Mutations in a minibinder against Helicobacter BioC

The target, from the biotin biosynthesis protein BioC: MQYRLESFLKAQQSYKENTPIQAYMREYLLRMLLDTHKKDFPDIFEFGCGQCELTYVLTKHLDYKQYICNDINKYKDIRLPQNTQHLCFDMRSVKDTPIFSQRFHLIASNACLQWLPFVETLENLKHILHANGWLLIGTFGVDNFREIREVTGIGLPYMQSHVMKEYLADSFECKVWHEERITLQFENPLEVFRHIKKGGVNALQTCYIKKSWLTQYTESHNNTLTYHIICFLAKKY

The starting 75-residue minibinder: MVEEVERRIPSPEDREFYREMVAVMESLGLELTENPKEADEGISELSRDQLIIIALFYSFMYSVGLDKVKVRLAR

Backbone model:
């Protein structure tokens, strides 16, 4: 990472945006899609939309008739783009929603799939995709926050990349697979844990921070944090 | 364009944040545009660092109601 960008991120980490890797993943997902030159997706579903950061990126660049975005939380201050609906439900229960009777040309998600049971979720996504429908997914792999797991014993049960690809290959042509490890440096261990809590992508956000973790984190990892990102574009057979 | 856009940002704190992001973008060979076609040109050539600051900039500009302002590779 360039020095000037790194200095900016350090100085501004408590200001408005504190999820730079999720932001990078959003733009990377957009790049993968634009490189296909396909912009027309009449019906789009997004799951785990949060405050609609990916929603805004996609609706500004795609031609669609309907965009449905889902999150388990409801946000009152979110302005939705034209022809966009927000539905508040747990994606694990998608079979029990009106979404399950619809078919979409594009299903998108960023930083949500790691919370969900992969095989069952993939089968549900396959069911609600049109023939030749596309998946545009950003998620995390087995090395994500490995320093946290080593210090705290806490982490999500991330799936290995080759296992994900094997399940995908049964029903999807994987057009793009981008996998990258990105390490961030923090000044002290408290800033590492603060960063993770604000990001909302790991089980640690609901845990109390132990004092012994702070000491061990500096000694064992020099206050580094590794993201293991996976961005893929897949087309249903 | 930088100064014109800055004057449209009502909060002094937000204007300072905007200036910092613009400085980072300029150091990375990026500049502002209001032409969406220019923003789409060269997208396959963008580095990881360029994509990070662009994503943060767009998120911020949306929050202040200036989402027509885009970013392109400097020529």
């Amino acid at each position: 990472m360039q020095y000037r960008l790194e200095s900016f991120l350090k100085a501004q980490q408590s200001y408005k945006e504190n999820t730079p890797i999720q932001a990078y993943m959003r733009e990377y997902l957009l790049r993968m899609l634009l490189d296909t030159h396909k912009k027309d997706f009449p019906d789009i579903f997004e799951f785990g939309c949060g405050q609609c950061e990916l929603t805004y990126v996609l609706t500004k660049h795609l031609d669609y008739k309907q965009y449905i975005c889902n999150d388990i939380n409801k946000y009152k201050d979110i302005r939705l783009p034209q022809n966009t609906q927000h539905l508040c439900f747990d994606m694990r229960s998608v079979k029990d929603t009106p979404i399950f009777s619809q078919r979409f040309h594009l299903i998108a998600s960023n930083a949500c799939l790691q919370w969900l049971p992969f095989v069952e979720t993939l089968e549900n996504l396959k069911h609600i995709l049109h023939a030749n429908g596309w998946l545009l997914i950003g998620t995390f792999g087995v090395d994500n926050f490995r320093e946290i797991r080593e210090v705290t014993g806490i982490g999500l049960p991330y799936m290995q990349s080759h296992v994900m690809k094997e399940y995908l290959a049964d029903s999807f042509e994987c057009k793009v697979w981008h996998e990258e490890r990105i390490t961030l440096q923090f000044e002290n261990p408290l800033e590492v844990f603060r960063h993770i809590k604000k990001g909302g992508v790991n089980a640690l956000q609901t845990c109390y921070i132990k004092k012994s973790w702070l000491t061990q984190y500096t000694e064992s990892h020099n206050n580094t944090l590794t993201y293991h990102i996976i961005c893929f574009l897949a087309k249903k057979y | 364009m930088v100064e014109e856009v800055e004057r449209r940002i009502p909060s002094p704190e937000d204007r300072e944040f905007y200036r910092e992001m613009v400085a980072v973008m300029e150091s990375l060979g990026l500049e502002l545009t209001e032409n969406p076609k220019e923003a789409d040109e060269g997208i396959s050539e963008l580095s990881r660092d360029q994509l990070i600051i662009i994503a943060l900039f767009y998120s911020f500009m949306y929050s202040v109601g200036l989402d027509k302002v885009k970013v392109r590779l400097a020529r």

The site is a mostly helical surface near the target's N-terminus, mixing nonpolar and aromatic residues (Leu5, Phe8, Tyr24, Leu34) with charged ones (Glu27, Arg31, Asp35, Glu53, Glu180). Every structure and binding verdict here comes from computation, not measurement. Each variant is built on and compared with the running best, initially the starting design.

The first variant has arginine in place of Ser44, in a binder loop. The starting design cannot be placed reliably on the target, so its contacts are unknown. Given this mutation, the binder is predicted to bind much as before. Its placement stays uncertain, and the mutation is not kept.

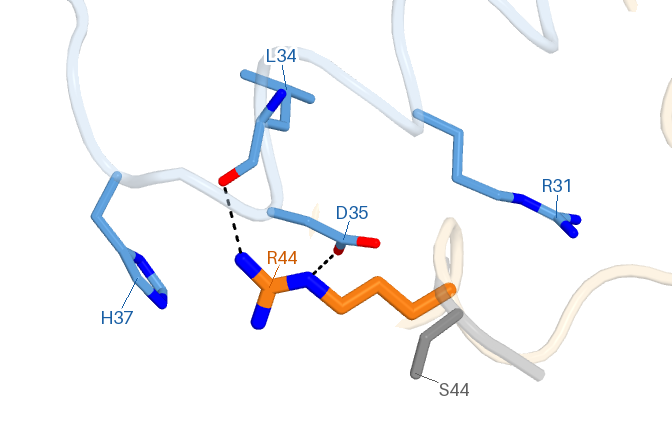
Arginine (orange) in place of Ser44 (gray), with target residues Arg31, Leu34 and Asp35 in blue. The close-ups each come from a single predicted structure, whose polar contacts are dashed; the text counts only contacts that most of the models share.

Next come leucine in place of Arg48 and alanine in place of Ile52, both in the binder's fourth helix. With these, the binder is expected to bind less tightly. A charge and some nonpolar surface are removed, but there is no trustworthy complex to show which matters.

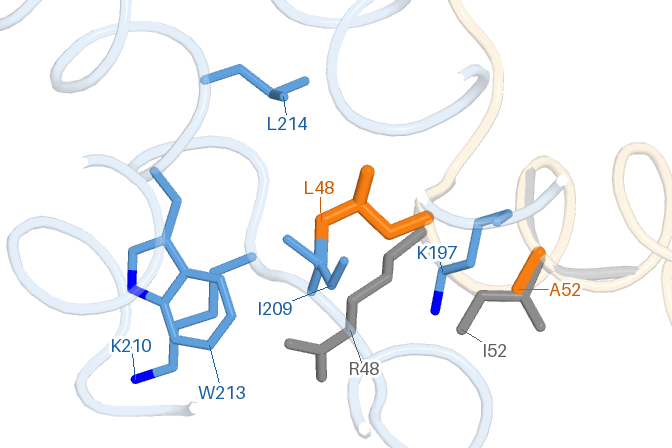
Leucine and alanine in place of Arg48 and Ile52, the old binder overlaid on the new pose, with target Lys197, Ile209 and Trp213.

Another variant puts tyrosine in place of Ile53, in the same helix, and glutamate in place of Asp67, in a loop. On this prediction, the pair would make binding weaker. Again there are no reliable contacts to explain why.

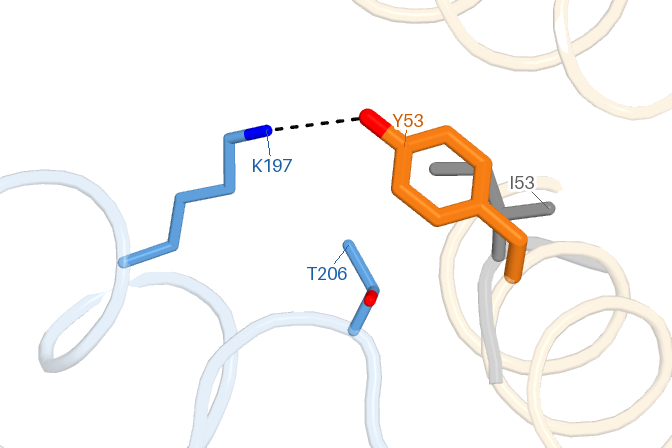
Tyrosine in place of Ile53, the old binder overlaid on the new pose, with target Lys197 and Thr206.

If the binder is given glutamate in place of Ala55, also in the fourth helix, it is predicted to bind worse. Added bulk or charge could be responsible, though the binding mode is still unresolved. The starting design remains the running best.

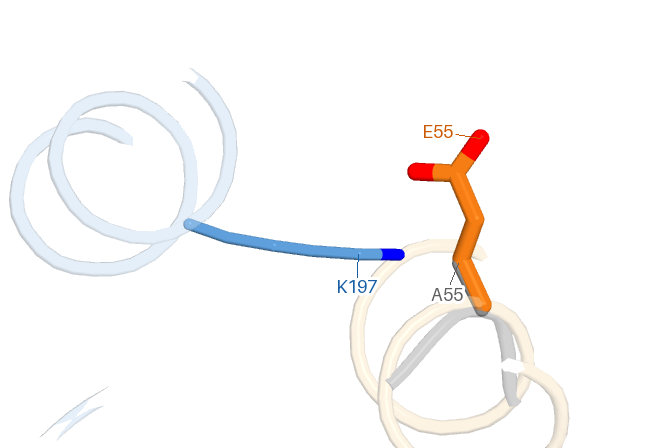
Glutamate in place of Ala55, the old binder overlaid on the new pose, with target Lys197.

Now arginine in place of Ser44 is paired with methionine in place of Leu46, another loop residue. With both, the binder is expected to bind more tightly, and this becomes the running best. A credible complex emerges: Arg44 forms a salt bridge with target Asp35, rests against target Leu34 and hydrogen-bonds to that leucine's backbone, while the backbone of Met46 hydrogen-bonds to target Arg31. Since Arg44 alone made little difference, methionine appears to matter, by itself or together with the arginine. Its contact runs through the backbone, so it may help by shaping the loop.

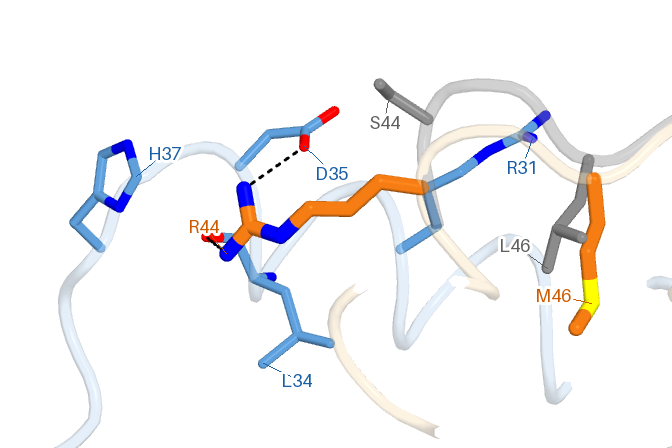
Arginine and methionine in place of Ser44 and Leu46, with target Arg31, Leu34 and Asp35.

The next mutation is leucine in place of Ala55, whose methyl group now sits against target Ala23 and Glu27. On this prediction, it would make binding much weaker. The binder loses its defined placement, probably because a branched side chain cannot fit where the two helices approach so closely.

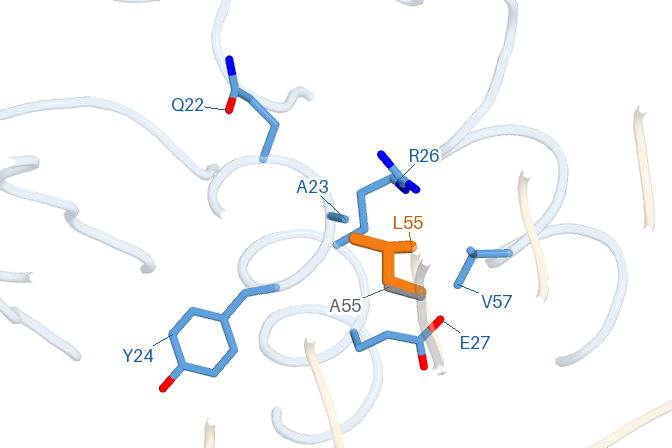
Leucine in place of Ala55, overlaid on the earlier pose, with target Ala23, Arg26 and Glu27.

Then come tyrosine in place of Ile54 and arginine in place of Tyr62. Ile54 lies against target Glu27, while Tyr62 touches target Tyr56 and hydrogen-bonds with target Arg79. Given both mutations, the binder is predicted to bind far better, and both are carried forward. The new residues keep the Glu27 and Tyr56 contacts, but the Arg79 bonds disappear. Elsewhere, binder Ile43 moves from target Glu27 to Arg31 and Leu34, and binder Tyr58 meets target Val57. The gain may reflect a better seating of the binder, and neither mutation can be credited alone.

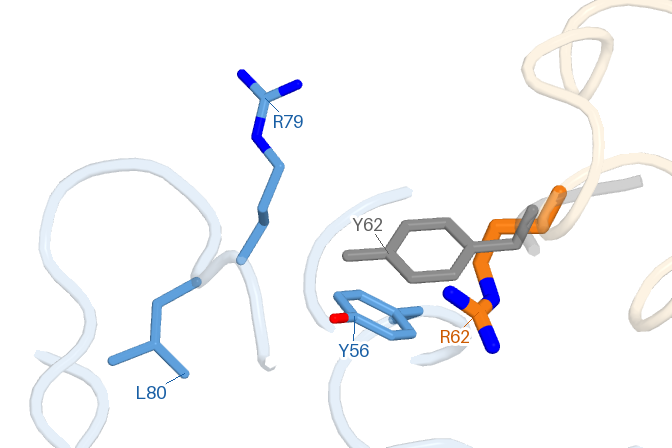
Arginine in place of Tyr62, with target Tyr56, Arg79 and Leu80.

Consider glycine in place of Ala55, which still touches target Ala23 and Glu27. With it, the binder is expected to bind more tightly, making this the running best. The Gly55 backbone hydrogen-bonds to target Arg26, and binder Asp49, Ile52 and Leu56 gain contacts with target Gln2, Pro20 and Ala23, respectively. Glycine usually costs helix stability, but here losing the methyl seems to let the helix settle closer.

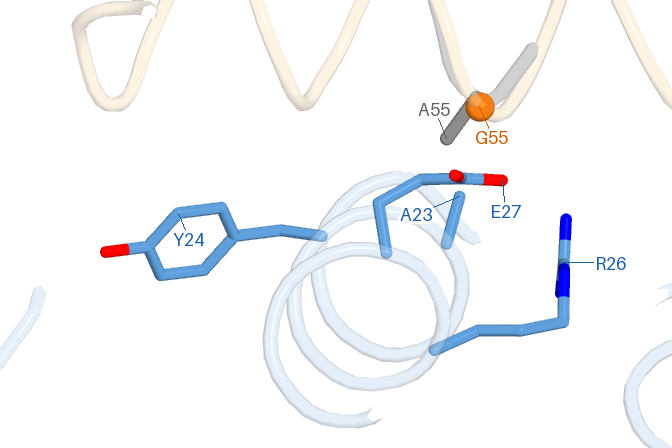
Glycine in place of Ala55, with target Ala23, Arg26 and Glu27.

The following variant has threonine in place of both Asp49 and Leu56. Asp49 nestles among target Met1, Gln2 and Leu5, hydrogen-bonding to the Gln2 backbone, and Leu56 covers target Pro20 and Ala23. On this prediction, binding would be much weaker. Thr49 holds no consistent contact, Thr56 shifts to target Phe8 and Gln12, and binder Glu13 and Asp14 lose their backbone hydrogen bonds to target Tyr15. Threonine is short and branched near the backbone, and probably fills neither role.

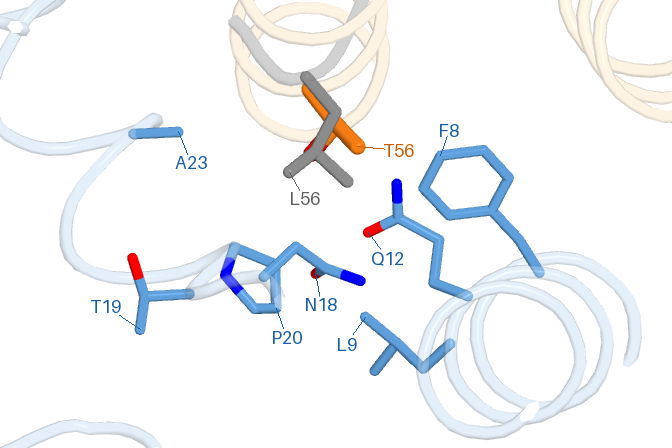
Threonine in place of Leu56, with target Phe8, Gln12, Pro20 and Ala23.

Next are glutamate in place of Met46, whose backbone bonds to target Arg31, and tryptophan in place of Tyr58, which leans on target Val57. Given these, the binder is predicted to bind far worse. Glu46 only grazes Arg31 despite their opposite charges, Trp58 merely brushes target Glu27 and Lys60, and the backbone bonds to target Tyr15 are again lost. Either mutation could be pulling the binder out of register.

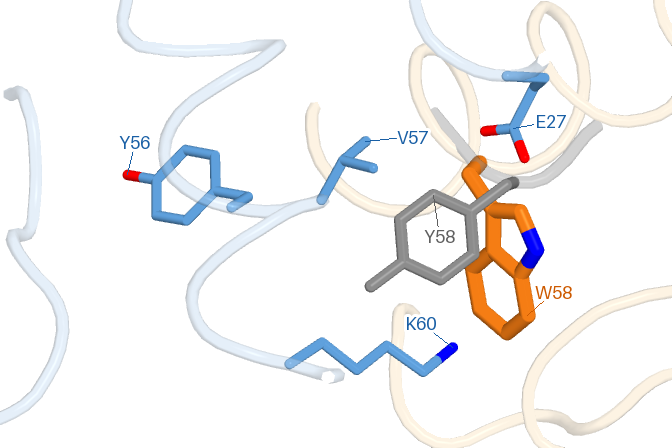
Tryptophan in place of Tyr58, with target Glu27, Val57 and Lys60.

With glutamine in place of Gly55, whose backbone bonds to target Arg26, the binder is expected to bind much less tightly. No dependable complex remains. Glutamine is polar and leucine is not, so their shared problem is probably size.

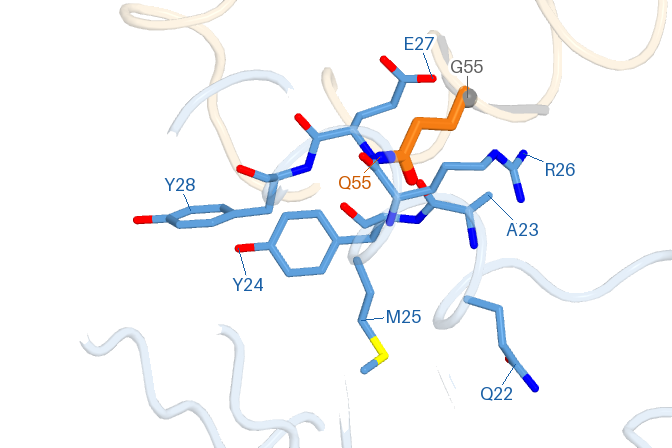
Glutamine in place of Gly55, overlaid on the earlier pose, with target Ala23, Arg26 and Glu27.

Another variant combines leucine in place of Asp49, which holds the target's N-terminus, with glutamate in place of Gly55, beside target Arg26. On this prediction, the pair would make binding far weaker, and the placement becomes uncertain. Leucine's side chain cannot hydrogen-bond, and glutamate would bring bulk and like charge near target Glu27, so both may contribute.

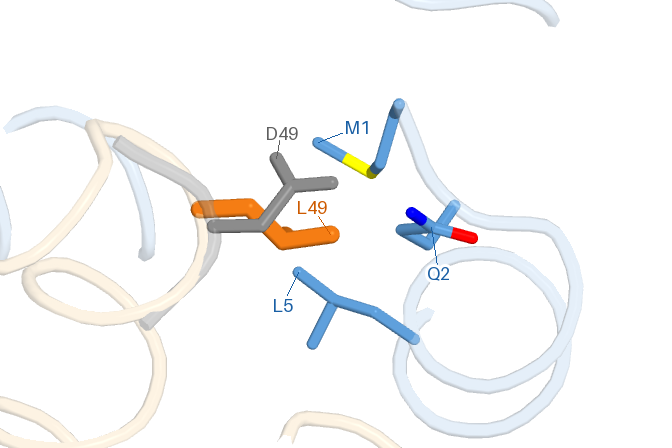
Leucine in place of Asp49, overlaid on the earlier pose, with target Met1, Gln2 and Leu5.

Now take phenylalanine in place of Glu13 and methionine in place of Arg48. Glu13, in the second helix, touches target Tyr15 and bonds to it through its own backbone. Arg48 lies along target Tyr24 and Ile182 and forms a salt bridge with target Glu180. Given both mutations, the binder is predicted to bind far worse. It has no clear docking position. Methionine cannot keep the salt bridge, which may be part of the reason.

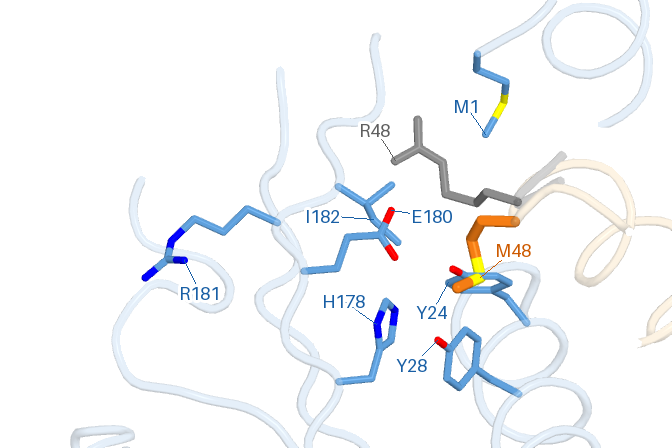
Methionine in place of Arg48, overlaid on the earlier pose, with target Tyr24, Glu180 and Ile182.

Methionine in place of Arg48 also appears alongside glutamine in place of the binder's Ala23, which only skims target Arg4. With these, the binder is expected to bind much less tightly, again without a settled position. Two such results point toward the shared loss of Arg48, although that mutation is never tested alone.

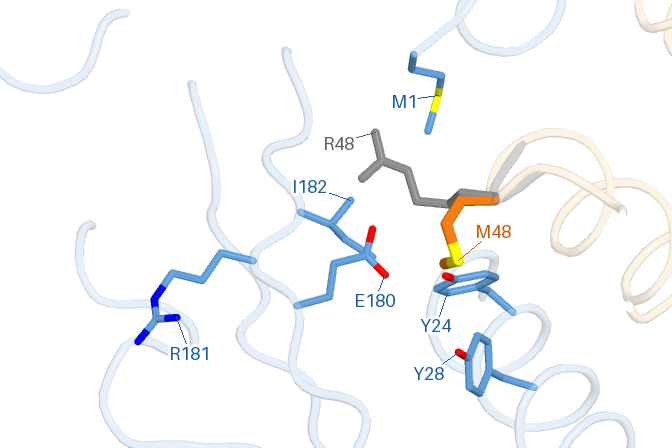
Methionine in place of Arg48, overlaid on the earlier pose, with target Tyr24, Tyr28 and Glu180.

Then there is tryptophan in place of Gly55, the backbone partner of target Arg26. On this prediction, it would make binding much weaker. The complex is no longer well defined, consistent with a gap too narrow for a large ring system.

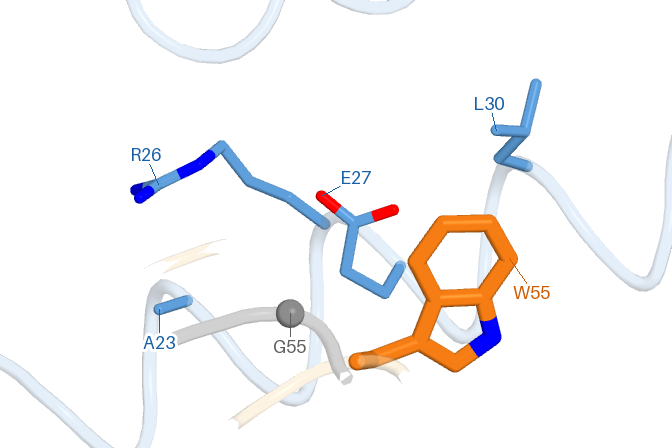
Tryptophan in place of Gly55, with target Ala23, Arg26, Glu27 and Leu30.

Next door comes arginine in place of Tyr54, which rests on target Glu27. Given this mutation, the binder is predicted to bind better, and it becomes the running best. Arg54 forms a salt bridge with Glu27, binder Ser59 gains a hydrogen bond to target Glu53, and binder Ile43 reaches target Leu30. Matching the glutamate's charge plausibly outweighs the losses, which include the bond from Gly55 to target Arg26.

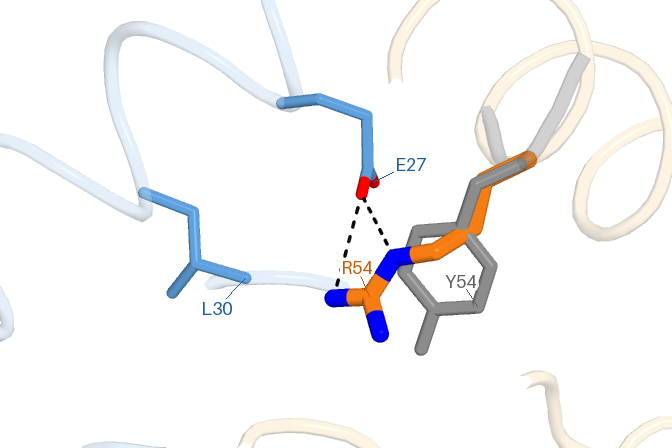
Arginine in place of Tyr54, with target Glu27 and Leu30.

Another variant has leucine in place of both Met46, bonded to target Arg31, and Arg48, paired with target Glu180. With these, the binder is expected to bind less tightly, so neither is kept. Leu46 retains the backbone hydrogen bond and Leu48 still touches target Tyr24 and Ile182. The missing salt bridge is therefore the likeliest cause, though an effect at position 46 cannot be excluded.

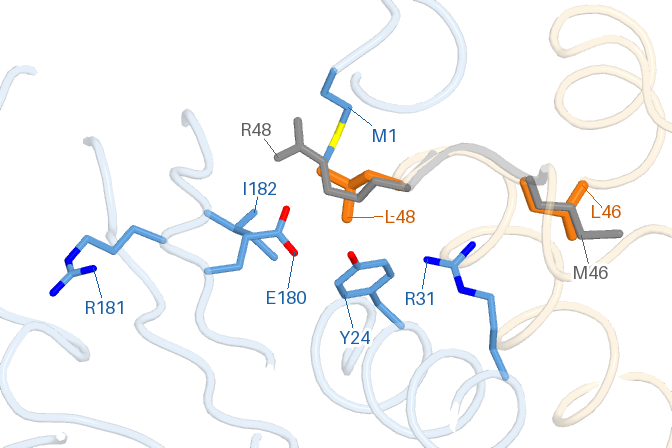
Leucine in place of Met46 and Arg48, with target Tyr24, Arg31, Glu180 and Ile182.

The best design overall carries the new residues Arg44, Met46, Arg54, Gly55 and Arg62, and is predicted to bind far better than the start. Its sequence is: MVEEVERRIPSPEDREFYREMVAVMESLGLELTENPKEADEGIREMSRDQLIIRGLFYSFMRSVGLDKVKVRLAR

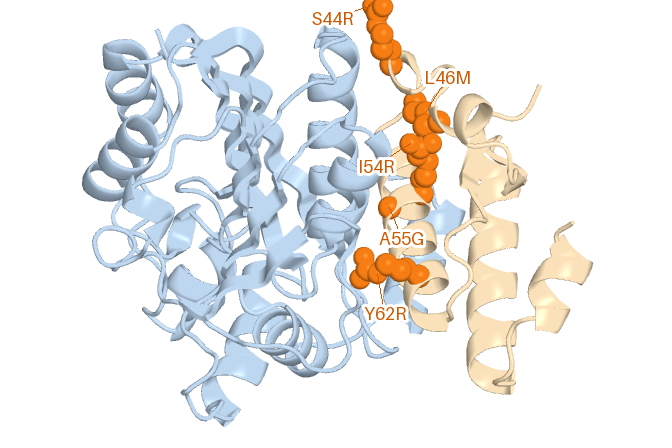
The final complex, with the target pale blue, the binder pale orange and side chains that differ from the start as orange spheres.

For this target, the predictions favor a fourth helix that lies very close to the surface. Glycine does best at position 55, followed by alanine, and around it the nonpolar Leu51, Ile52, Ile53 and Leu56 cover target Leu5, Phe8, Pro20, Ala23 and Tyr24. The second helix adds Phe17, Met21 and Val24 around target Phe8, while its Glu13 and Asp14 hydrogen-bond to target Tyr15.

They also favor arginines facing the target's acidic residues. In the final model, binder Arg44 pairs with target Asp35, Arg48 with Glu180, Arg54 with Glu27 and Arg62 with Glu53, though only Arg54 shows a benefit as a single mutation. Binder Asp49 at the target's N-terminus and Met46 beside target Arg31 look worth keeping too. The clearest thing to avoid is anything larger than alanine at position 55. On the less direct evidence of paired mutations, the predictions also disfavor removing the charge at 48, putting threonines at 49 and 56, and combining glutamate at 46 with tryptophan at 58.